# Editing a nanobody against RNA-binding protein 26

The target is isoform 6 of RNA-binding protein 26, or possibly one domain of it: MVSKMIIENFEALKSWLSKTLEPICDADPSALAKYVLALVKKDKSEKELKALCIDQLDVFLQKETQIFVEKLFDAVNTKSYLPPPEQPSSGSLKVEFFPHQEKDIKKEEVTICVNTLQVI

The starting binder is a nanobody of 120 residues: QVQLQESGGGLVQAGGSLRLSCAASGSIGIMLSAGWYRQAPGKEREQVAGIAEEGFALYADSVKGRFTISRDNDTVYLQMNSLKPEDTAVYYCAARSYDYYYSGGGEKYWGQGTQVTVSS

Computed backbone of the complex, before any changes:
């Protein structure tokens, strides 16, 4: 709908990518998911991002590339990669420490994934 | 008509090494991504390795740690070490490239293939 993609939750999209790539990627689908995430984060129009994805992913996904790219951009535009909405927690003043490294949701949780998203 | 051309195939004993090269017979413009694929008799063509424009690479699980894909402008290489009889196949190179006026979406080119035979 808009010419520029908006990604609300990078961890949710990464999870969706990993699941979607697993049956169609013979190589490491987790590594490929991280790479796809880096591609769609680039500051380009949706049309440019689709072309970029096709040009860079065809070597990995071959005949599945166009179908996958269509699914990806549809998932982002309809927000179907997001988990079902949760009810907001009541306003608790207590801050829970999460002993696991997983964060719930953040639009730009790039610092956690910077090393894995950095492509030279 | 411009084509990709593989070279460096041949007969080698198990445990040996070969280096495949892939180059265009003329100008294909700027290479966006490339890959190596193989097909053994009676089997479907499978991806061996792929490399994106920025150097991100993936490998089939069966060749990880033994094969290395690389590129030098318009030439793609596959260094194959610790070769096994199971690696016997015709190896194909493919690349996506654009001509002088890139407007999104490259064209895909294939090579004719080179035979690699690994004897026990």
């Amino acid at each position: 709908m808009v010419s520029k993609m908006i990604i609300e939750n990078f961890e949710a999209l990464k999870s969706w990518l990993s699941k979607t790539l697993e049956p169609i990627c013979d190589a490491d689908p987790s590594a490929l998911a991280k790479y796809v995430l880096a591609l769609v984060k680039k500051d380009k129009s949706e049309k440019e991002l689709k072309a970029l994805c096709i040009d860079q992913l065809d070597v990995f996904l071959q005949k599945e590339t166009q179908i996958f790219v269509e699914k990806l951009f549809d998932a982002v535009n309809t927000k179907s990669y997001l988990p079902p909405p949760e009810q907001p927690s009541s306003g608790s003043l207590k801050v829970e420490f999460f002993p696991h490294q997983e964060k719930d949701i953040k639009k730009e949780e790039v610092t956690i994934c910077v090393n894995t998203l950095q492509v030279i | 008509q411009v084509q990709l051309q593989e070279s460096g195939g041949g007969l080698v004993q198990a445990g040996g090494s070969l280096r495949l090269s892939c180059a265009a017979s003329g100008s294909i413009g700027i290479m966006l991504s490339a890959g190596w694929y193989r097909q053994a008799p009676g089997k479907e063509r499978e991806q061996v390795a792929g490399i994106a424009e920025e150097g991100f690479a993936l490998y089939a699980d069966s060749v990880k740690g033994r094969f290395t894909i690389s590129r030098d402008n318009d030439t793609v290489y596959l260094q194959m070490n610790s070769l096994k009889p199971e690696d016997t196949a015709v190896y194909y190179c493919a690349a996506r490239s654009y001509d002088y006026y890139y407007s999104g979406g490259g064209e895909k080119y294939w090579g004719q293939g080179t035979q690699v035979t690994v004897s026990s």

Numbering runs sequentially along each chain, with no antibody scheme applied. The site spans two helical stretches of the target. One carries Ala31, Leu32 and Tyr35, and the other Asp55, Gln56, Asp58, Val59 and Phe60. Loop residues Cys25 to Asp28 and Gln62 complete a surface that mixes hydrophobic side chains with acidic ones. The binder brings its three variable loops, CDR1 to CDR3, and part of its framework.

All structures and binding effects here are computed estimates that only experiments could confirm. Each step edits the binder and compares the variant with the best design so far, initially the starting nanobody.

Step 1. G50A/F56Q changes two CDR2 residues. Binder Gly50 grazes target Val59 and Phe60, while binder Phe56 rests against target Ala31, Leu32, Tyr35 and Phe60. The variant ranks far worse, and no reliable bound structure emerges. A polar glutamine is probably a poor substitute for a ring on this hydrophobic patch, though the added methyl at position 50 could also crowd the interface.

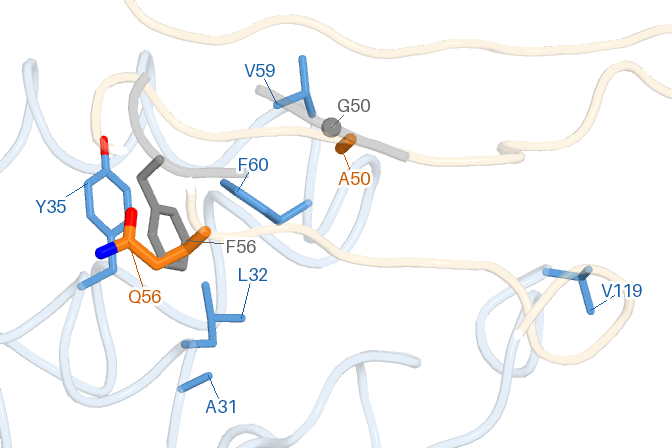
G50A/F56Q near target Leu32, Tyr35 and Phe60, with old side chains in gray, new ones in orange and target residues in blue. In every panel, a dashed line is a polar contact in that particular model; the text goes by what most predictions agree on, which may be fewer bonds.

Step 2. In S33T/R96N, the serine being replaced hydrogen-bonds to the backbone of target Asp55 and touches Val59. The arginine forms salt bridges with target Asp55 and Asp58. This pair ranks far worse, with no dependable placement on the target. Asparagine has neither the charge nor the reach of arginine, a plausible cause, but the threonine's effect cannot be separated out.

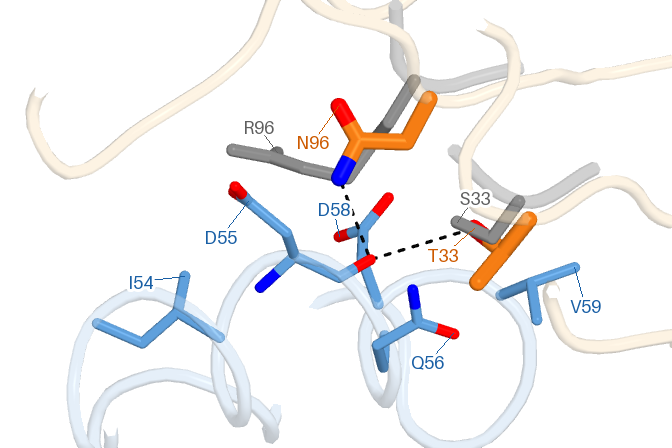
S33T/R96N beside target Asp55, Asp58 and Val59.

Step 3. E53Y/E54W/R96H replaces three charged residues. Binder Glu53 hydrogen-bonds to target Gln56, Glu54 pairs with target Lys42, and Arg96 bridges the two aspartates. The result ranks far worse, and its binding geometry is unresolved. Histidine is short and mostly neutral, so it is unlikely to stand in for arginine. Two large neighboring rings may also be hard to accommodate.

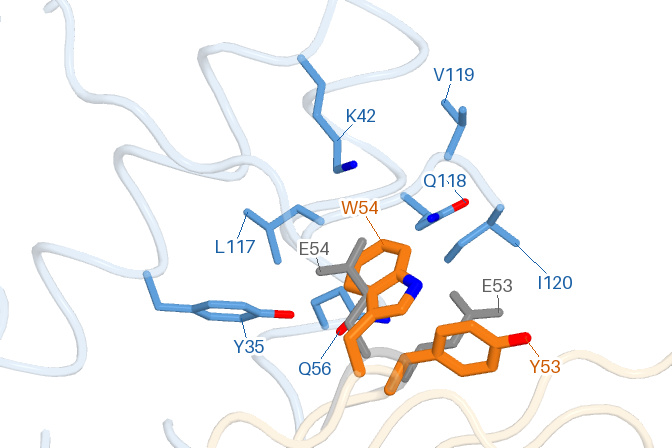
E53Y/E54W with target Tyr35, Lys42 and Gln56.

Step 4. Next comes A34L/E54K/F56L. Binder Ala34 brushes target Val59, Glu54 has its salt bridge to target Lys42, and Phe56 covers the hydrophobic patch. The variant ranks far worse and yields no trustworthy complex. Any of the edits could contribute: extra bulk at 34, a positive charge near the target's lysine, or less hydrophobic surface at 56.

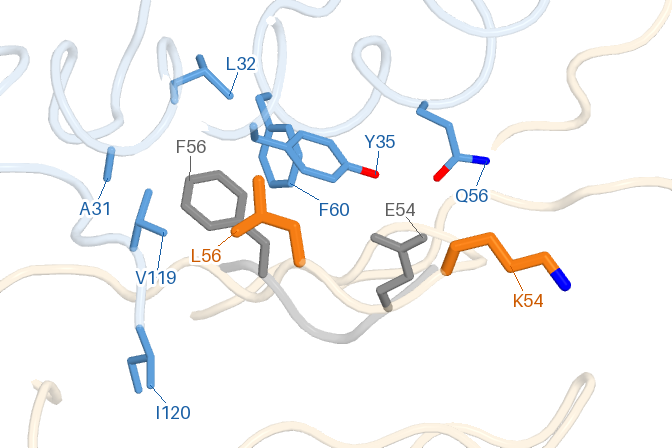
E54K/F56L near target Leu32, Tyr35 and Phe60.

Step 5. E54S/S97V/D99Y/K108R alters CDR2 and CDR3. Binder Glu54 pairs with target Lys42 and binder Lys108 with target Asp58, while Ser97 and Asp99 make no lasting contact. This design ranks better, and all four edits are carried forward. Binder Arg108 keeps the salt bridge, Ser54 lightly touches target Tyr35, and Val97 and Tyr99 stay off the target. The Lys42 bridge is thus dispensable here, as is binder Gln47's packing on target Phe60, which also goes. Removing two negative charges may suit an acidic site, but no single edit can be credited.

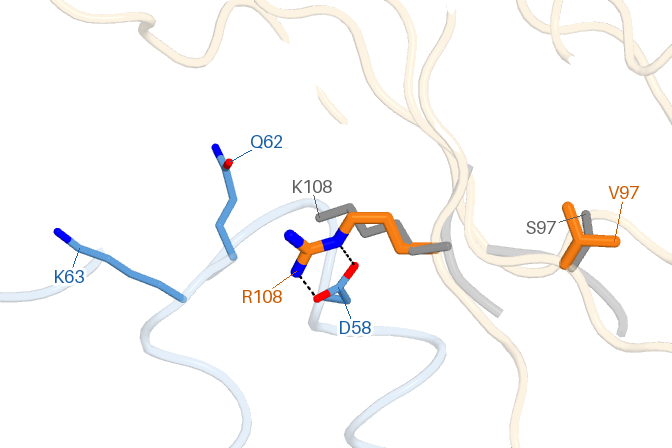
S97V/K108R with target Asp58, Gln62 and Lys63.

Step 6. With A34G/E53N/G105N, the affected contacts are binder Glu53's hydrogen bonds to target Gln56 and two faint ones: Ala34 with target Val59, and Gly105 with target Ala51 and Asp55. The design ranks far worse. Yet binder Asn53 hydrogen-bonds to target Asp55 and Gln56, binder Ser54 bonds to target Tyr35, and binder Lys64 pairs with target Asp28. Against that, binder Leu32, Ser33 and Asn105 lose their contacts with target Asp55. These exchanges do not clearly explain so large a drop.

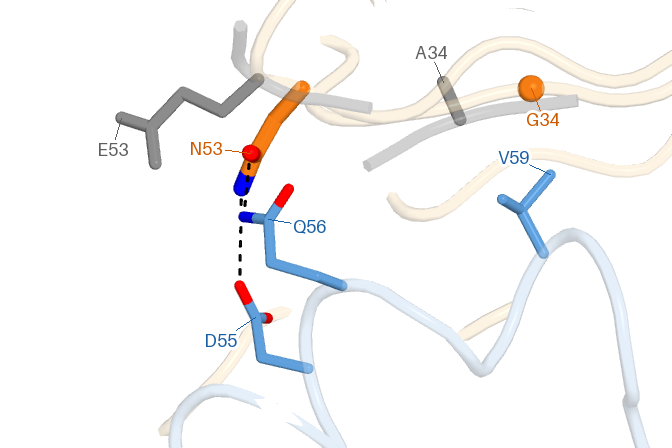
A34G/E53N beside target Asp55, Gln56 and Val59.

Step 7. L32M/S33D/G35Q/E53Q mostly reworks CDR1. Binder Leu32 leans on target Asp55, Ser33 bonds to that residue's backbone, Gly35 skims target Val59, and Glu53 bonds to target Gln56. The variant ranks worse. Binder Gln35 gains a hydrogen bond to the backbone of target Val59, but binder Tyr37 loses its own, suggesting a mere exchange of partners. Binder Met32 leaves the target and Gln53 hardly reaches it. Binder Asp33 lacks the serine's hydrogen bond and may be repelled by the nearby target aspartates.

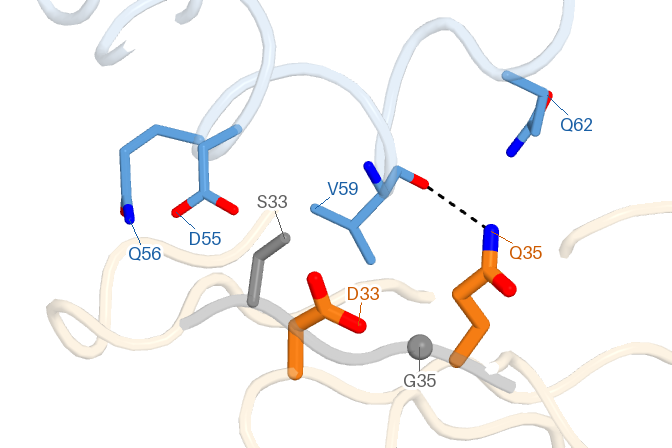
S33D/G35Q near target Asp55, Gln56, Val59 and Gln62.

Step 8. S33K/E53Q/S54Q edits binder Ser33, which touches target Asp55, Gln56 and Val59, along with Glu53, bonded to target Gln56, and Ser54, at the edge of target Tyr35. It ranks far worse, leaving no credible bound arrangement. A lysine might seem to suit an acidic surface, but positions 33 and 54 may have little room for long side chains.

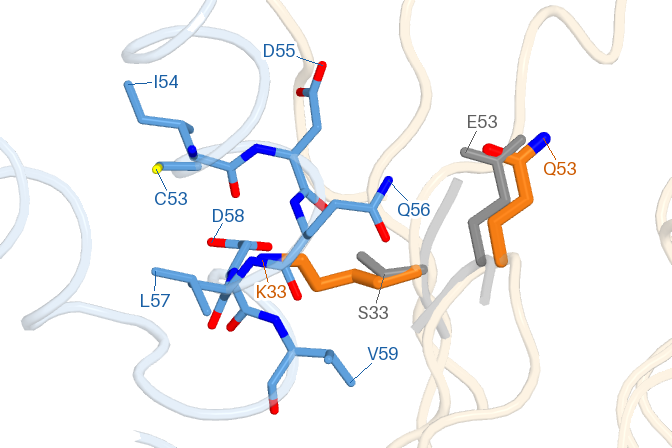
S33K/E53Q in superposed designs, with target Asp55, Gln56 and Val59.

Step 9. A34G/E53P/G105P returns to the positions of step 6, where binder Glu53 bonds to target Gln56, Ala34 grazes target Val59, and Gly105 grazes target Ala51 and Asp55. This version ranks better and becomes the best design so far. Binder Pro53 sits against target Gln56, Ser54 hydrogen-bonds to target Tyr35 and Gln56, and Gln47 gains a backbone bond to target Asp26. Binder Pro105 makes no steady contact. Step 6 shares A34G and the same lost CDR1 contacts, so the difference lies in having prolines rather than asparagines. Proline restricts the backbone, and one or both may hold a loop in a suitable shape.

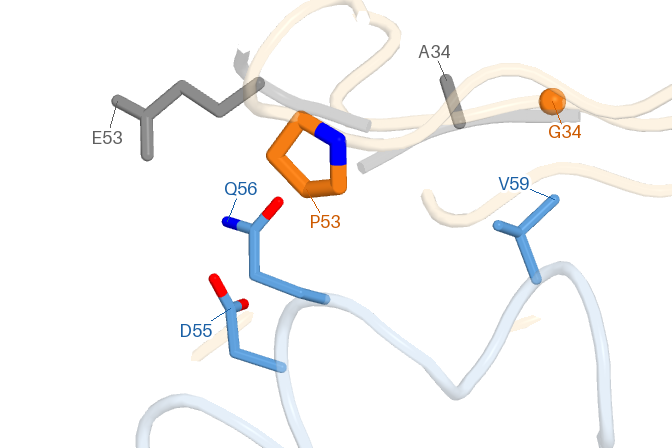
A34G/E53P with target Asp55, Gln56 and Val59.

Step 10. I28N/G29L/S103P changes three loop residues, none in steady contact with the target. The variant ranks about the same and is not kept. The replacements also stay clear of the target, which probably explains why such different chemistry matters so little.

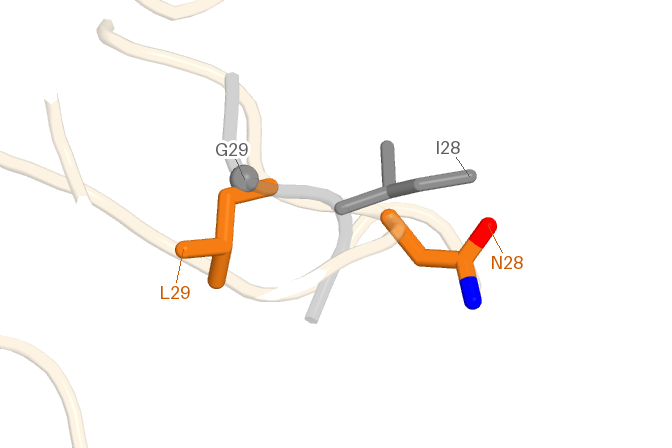
I28N/G29L in superposed designs, with no target residue near enough to draw.

Step 11. I28N/M31I involves two CDR1 residues that lie off the interface. The ranking is essentially unchanged, so the best design so far stands. Neither new side chain engages the target. Binder Gln47 loses its bond to target Asp26 and binder Arg108 its packing on target Gln62, suggesting that these contacts are minor.

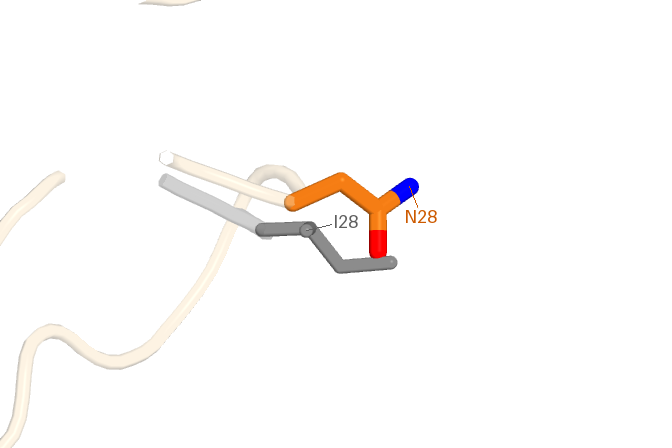
I28N, with no target residue close enough to show.

Step 12. A57T/Y98R replaces one residue in CDR2 and one in CDR3, neither with a lasting target contact. The design ranks better, and both edits are kept. The new residues make no lasting contact either, and binder Arg108 slips off target Gln62, so the contacts do not explain the gain. Longer-range attraction between binder Arg98 and the acidic site is one possibility.

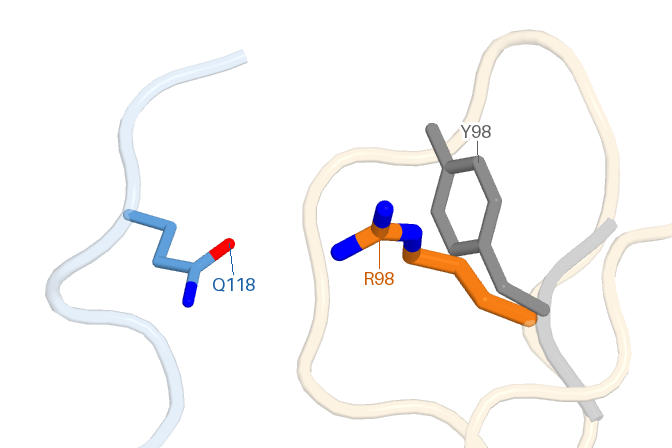
Y98R in superposed designs, with target Gln118.

Step 13. G34N/G104Y adds side chains to two glycines. Binder Gly34 just reaches target Val59, and Gly104 has no steady partner. The variant ranks far worse. Binder Tyr104 does settle against target Ala51 and hydrogen-bond to its backbone, but binder Leu58 and Lys64 lose their packing on target Asp28. The new contact may come at the expense of the fit elsewhere, or either position may need glycine's flexibility.

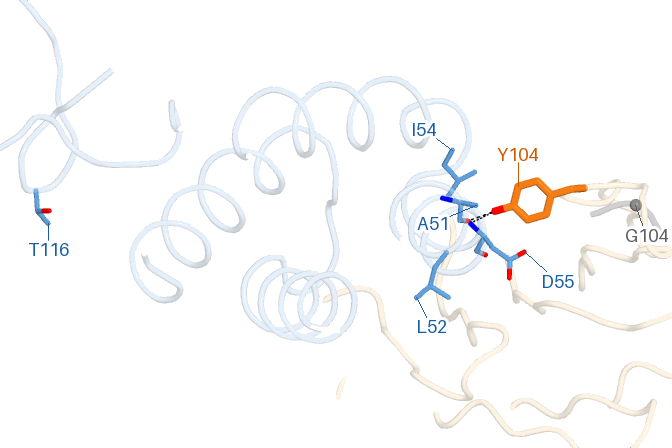
G104Y near target Ala51, Leu52, Ile54 and Asp55.

Step 14. G50A/F56L/R96E/R108N spans both parts of the site. Binder Gly50 and Phe56 face the hydrophobic patch, Arg96 pairs with target Asp55 and Asp58, and Arg108 pairs with target Asp58. The combination ranks far worse, and no convincing complex is predicted. Removing both arginines and placing a glutamate by the aspartates probably turns attraction into repulsion, on top of any cost from the CDR2 edits.

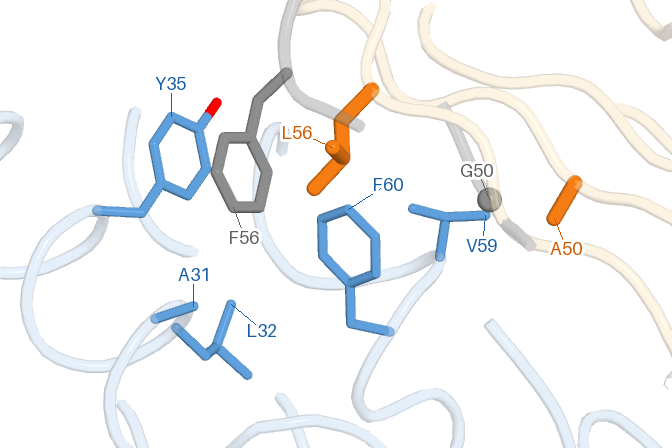
G50A/F56L beside target Leu32, Tyr35, Val59 and Phe60.

Step 15. F56L/L58S shrinks two CDR2 side chains. Binder Phe56 lies on target Leu32, Tyr35 and Phe60, and binder Leu58 on target Ala27, Asp28, Ala31, Leu32 and Phe60. This design ranks far worse, and the binder shifts on the target. Neither new residue reaches target Leu32, binder Ser58 retains only target Phe60, and binder Ser54 loses its bonds to target Gln56. The smaller pair apparently covers too little of the patch to hold CDR2 in place.

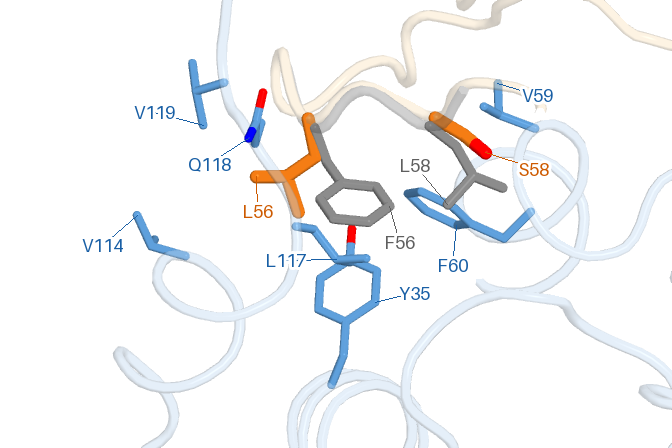
F56L/L58S in superposed designs, with target Tyr35, Val59 and Phe60.

Step 16. S54R/L58F enlarges two CDR2 side chains. Binder Ser54 hydrogen-bonds to target Tyr35 and Gln56, while Leu58 nestles between the target's Ala27 loop and Phe60. The variant ranks far worse, with no well-defined binding mode. Phenylalanine may be too large for the leucine's place, or arginine may disrupt the serine's short hydrogen bonds.

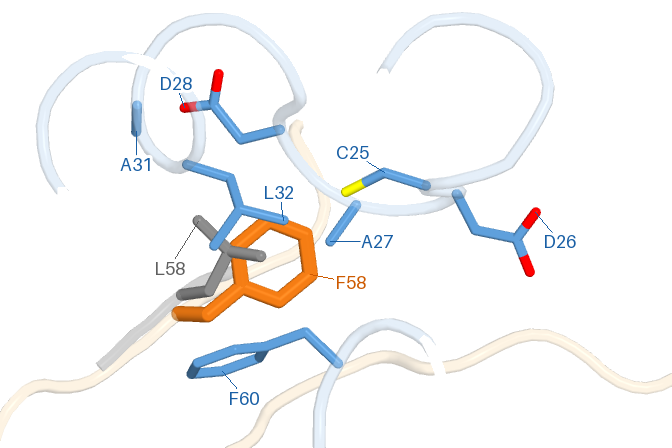
L58F in superposed designs, with target Ala27, Asp28, Ala31, Leu32 and Phe60.

The best design overall comes from step 12 and carries A34G/E53P/E54S/A57T/S97V/Y98R/D99Y/G105P/K108R. It ranks far better than the start, and its interface is predicted with confidence.

Its sequence is: QVQLQESGGGLVQAGGSLRLSCAASGSIGIMLSGGWYRQAPGKEREQVAGIAPSGFTLYADSVKGRFTISRDNDTVYLQMNSLKPEDTAVYYCAARVRYYYYSGPGERYWGQGTQVTVSS

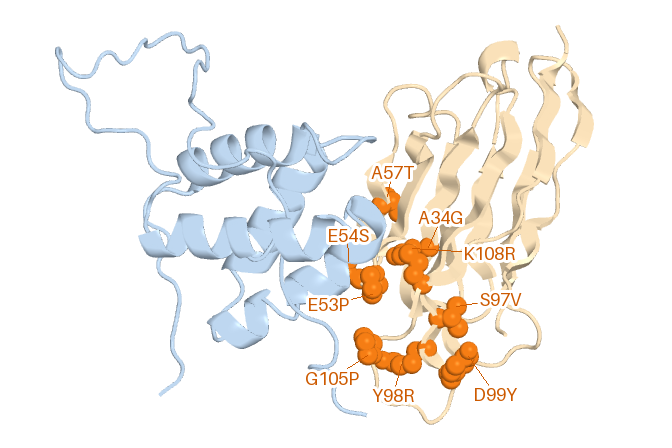
The whole final complex, with the target in pale blue, the binder in pale orange and side chains that differ from the start as orange spheres.

For this target, the predictions favor a hydrophobic anchor flanked by positive charge. Binder Phe56 and Leu58, an aromatic ring and a medium aliphatic side chain, cover the patch around target Leu32, Tyr35 and Phe60. Binder Arg96 and Arg108 supply long, positive side chains for target Asp55 and Asp58. Every variant that replaces Phe56, Leu58 or Arg96 ranks far worse, although always with other edits alongside.

Around that core, the predictions favor compact residues: binder Pro53 against target Gln56, Ser54 bonding to target Tyr35 and Gln56, and Ser33 and Gly34 beside target Val59. The framework contributes too, with binder Tyr37 bonding to target Gln62, Gln47 to target Asp26 and Val59, and Lys64 pairing with target Asp28. Binder positions 28, 29, 31 and 103 appear tolerant of change.

They disfavor shrinking the hydrophobic pair, enlarging side chains at binder positions 33, 34, 54 or 58, and placing negative charge near the target's aspartates. A new hydrogen bond alone is a poor guide, since several variants gain one and still rank worse.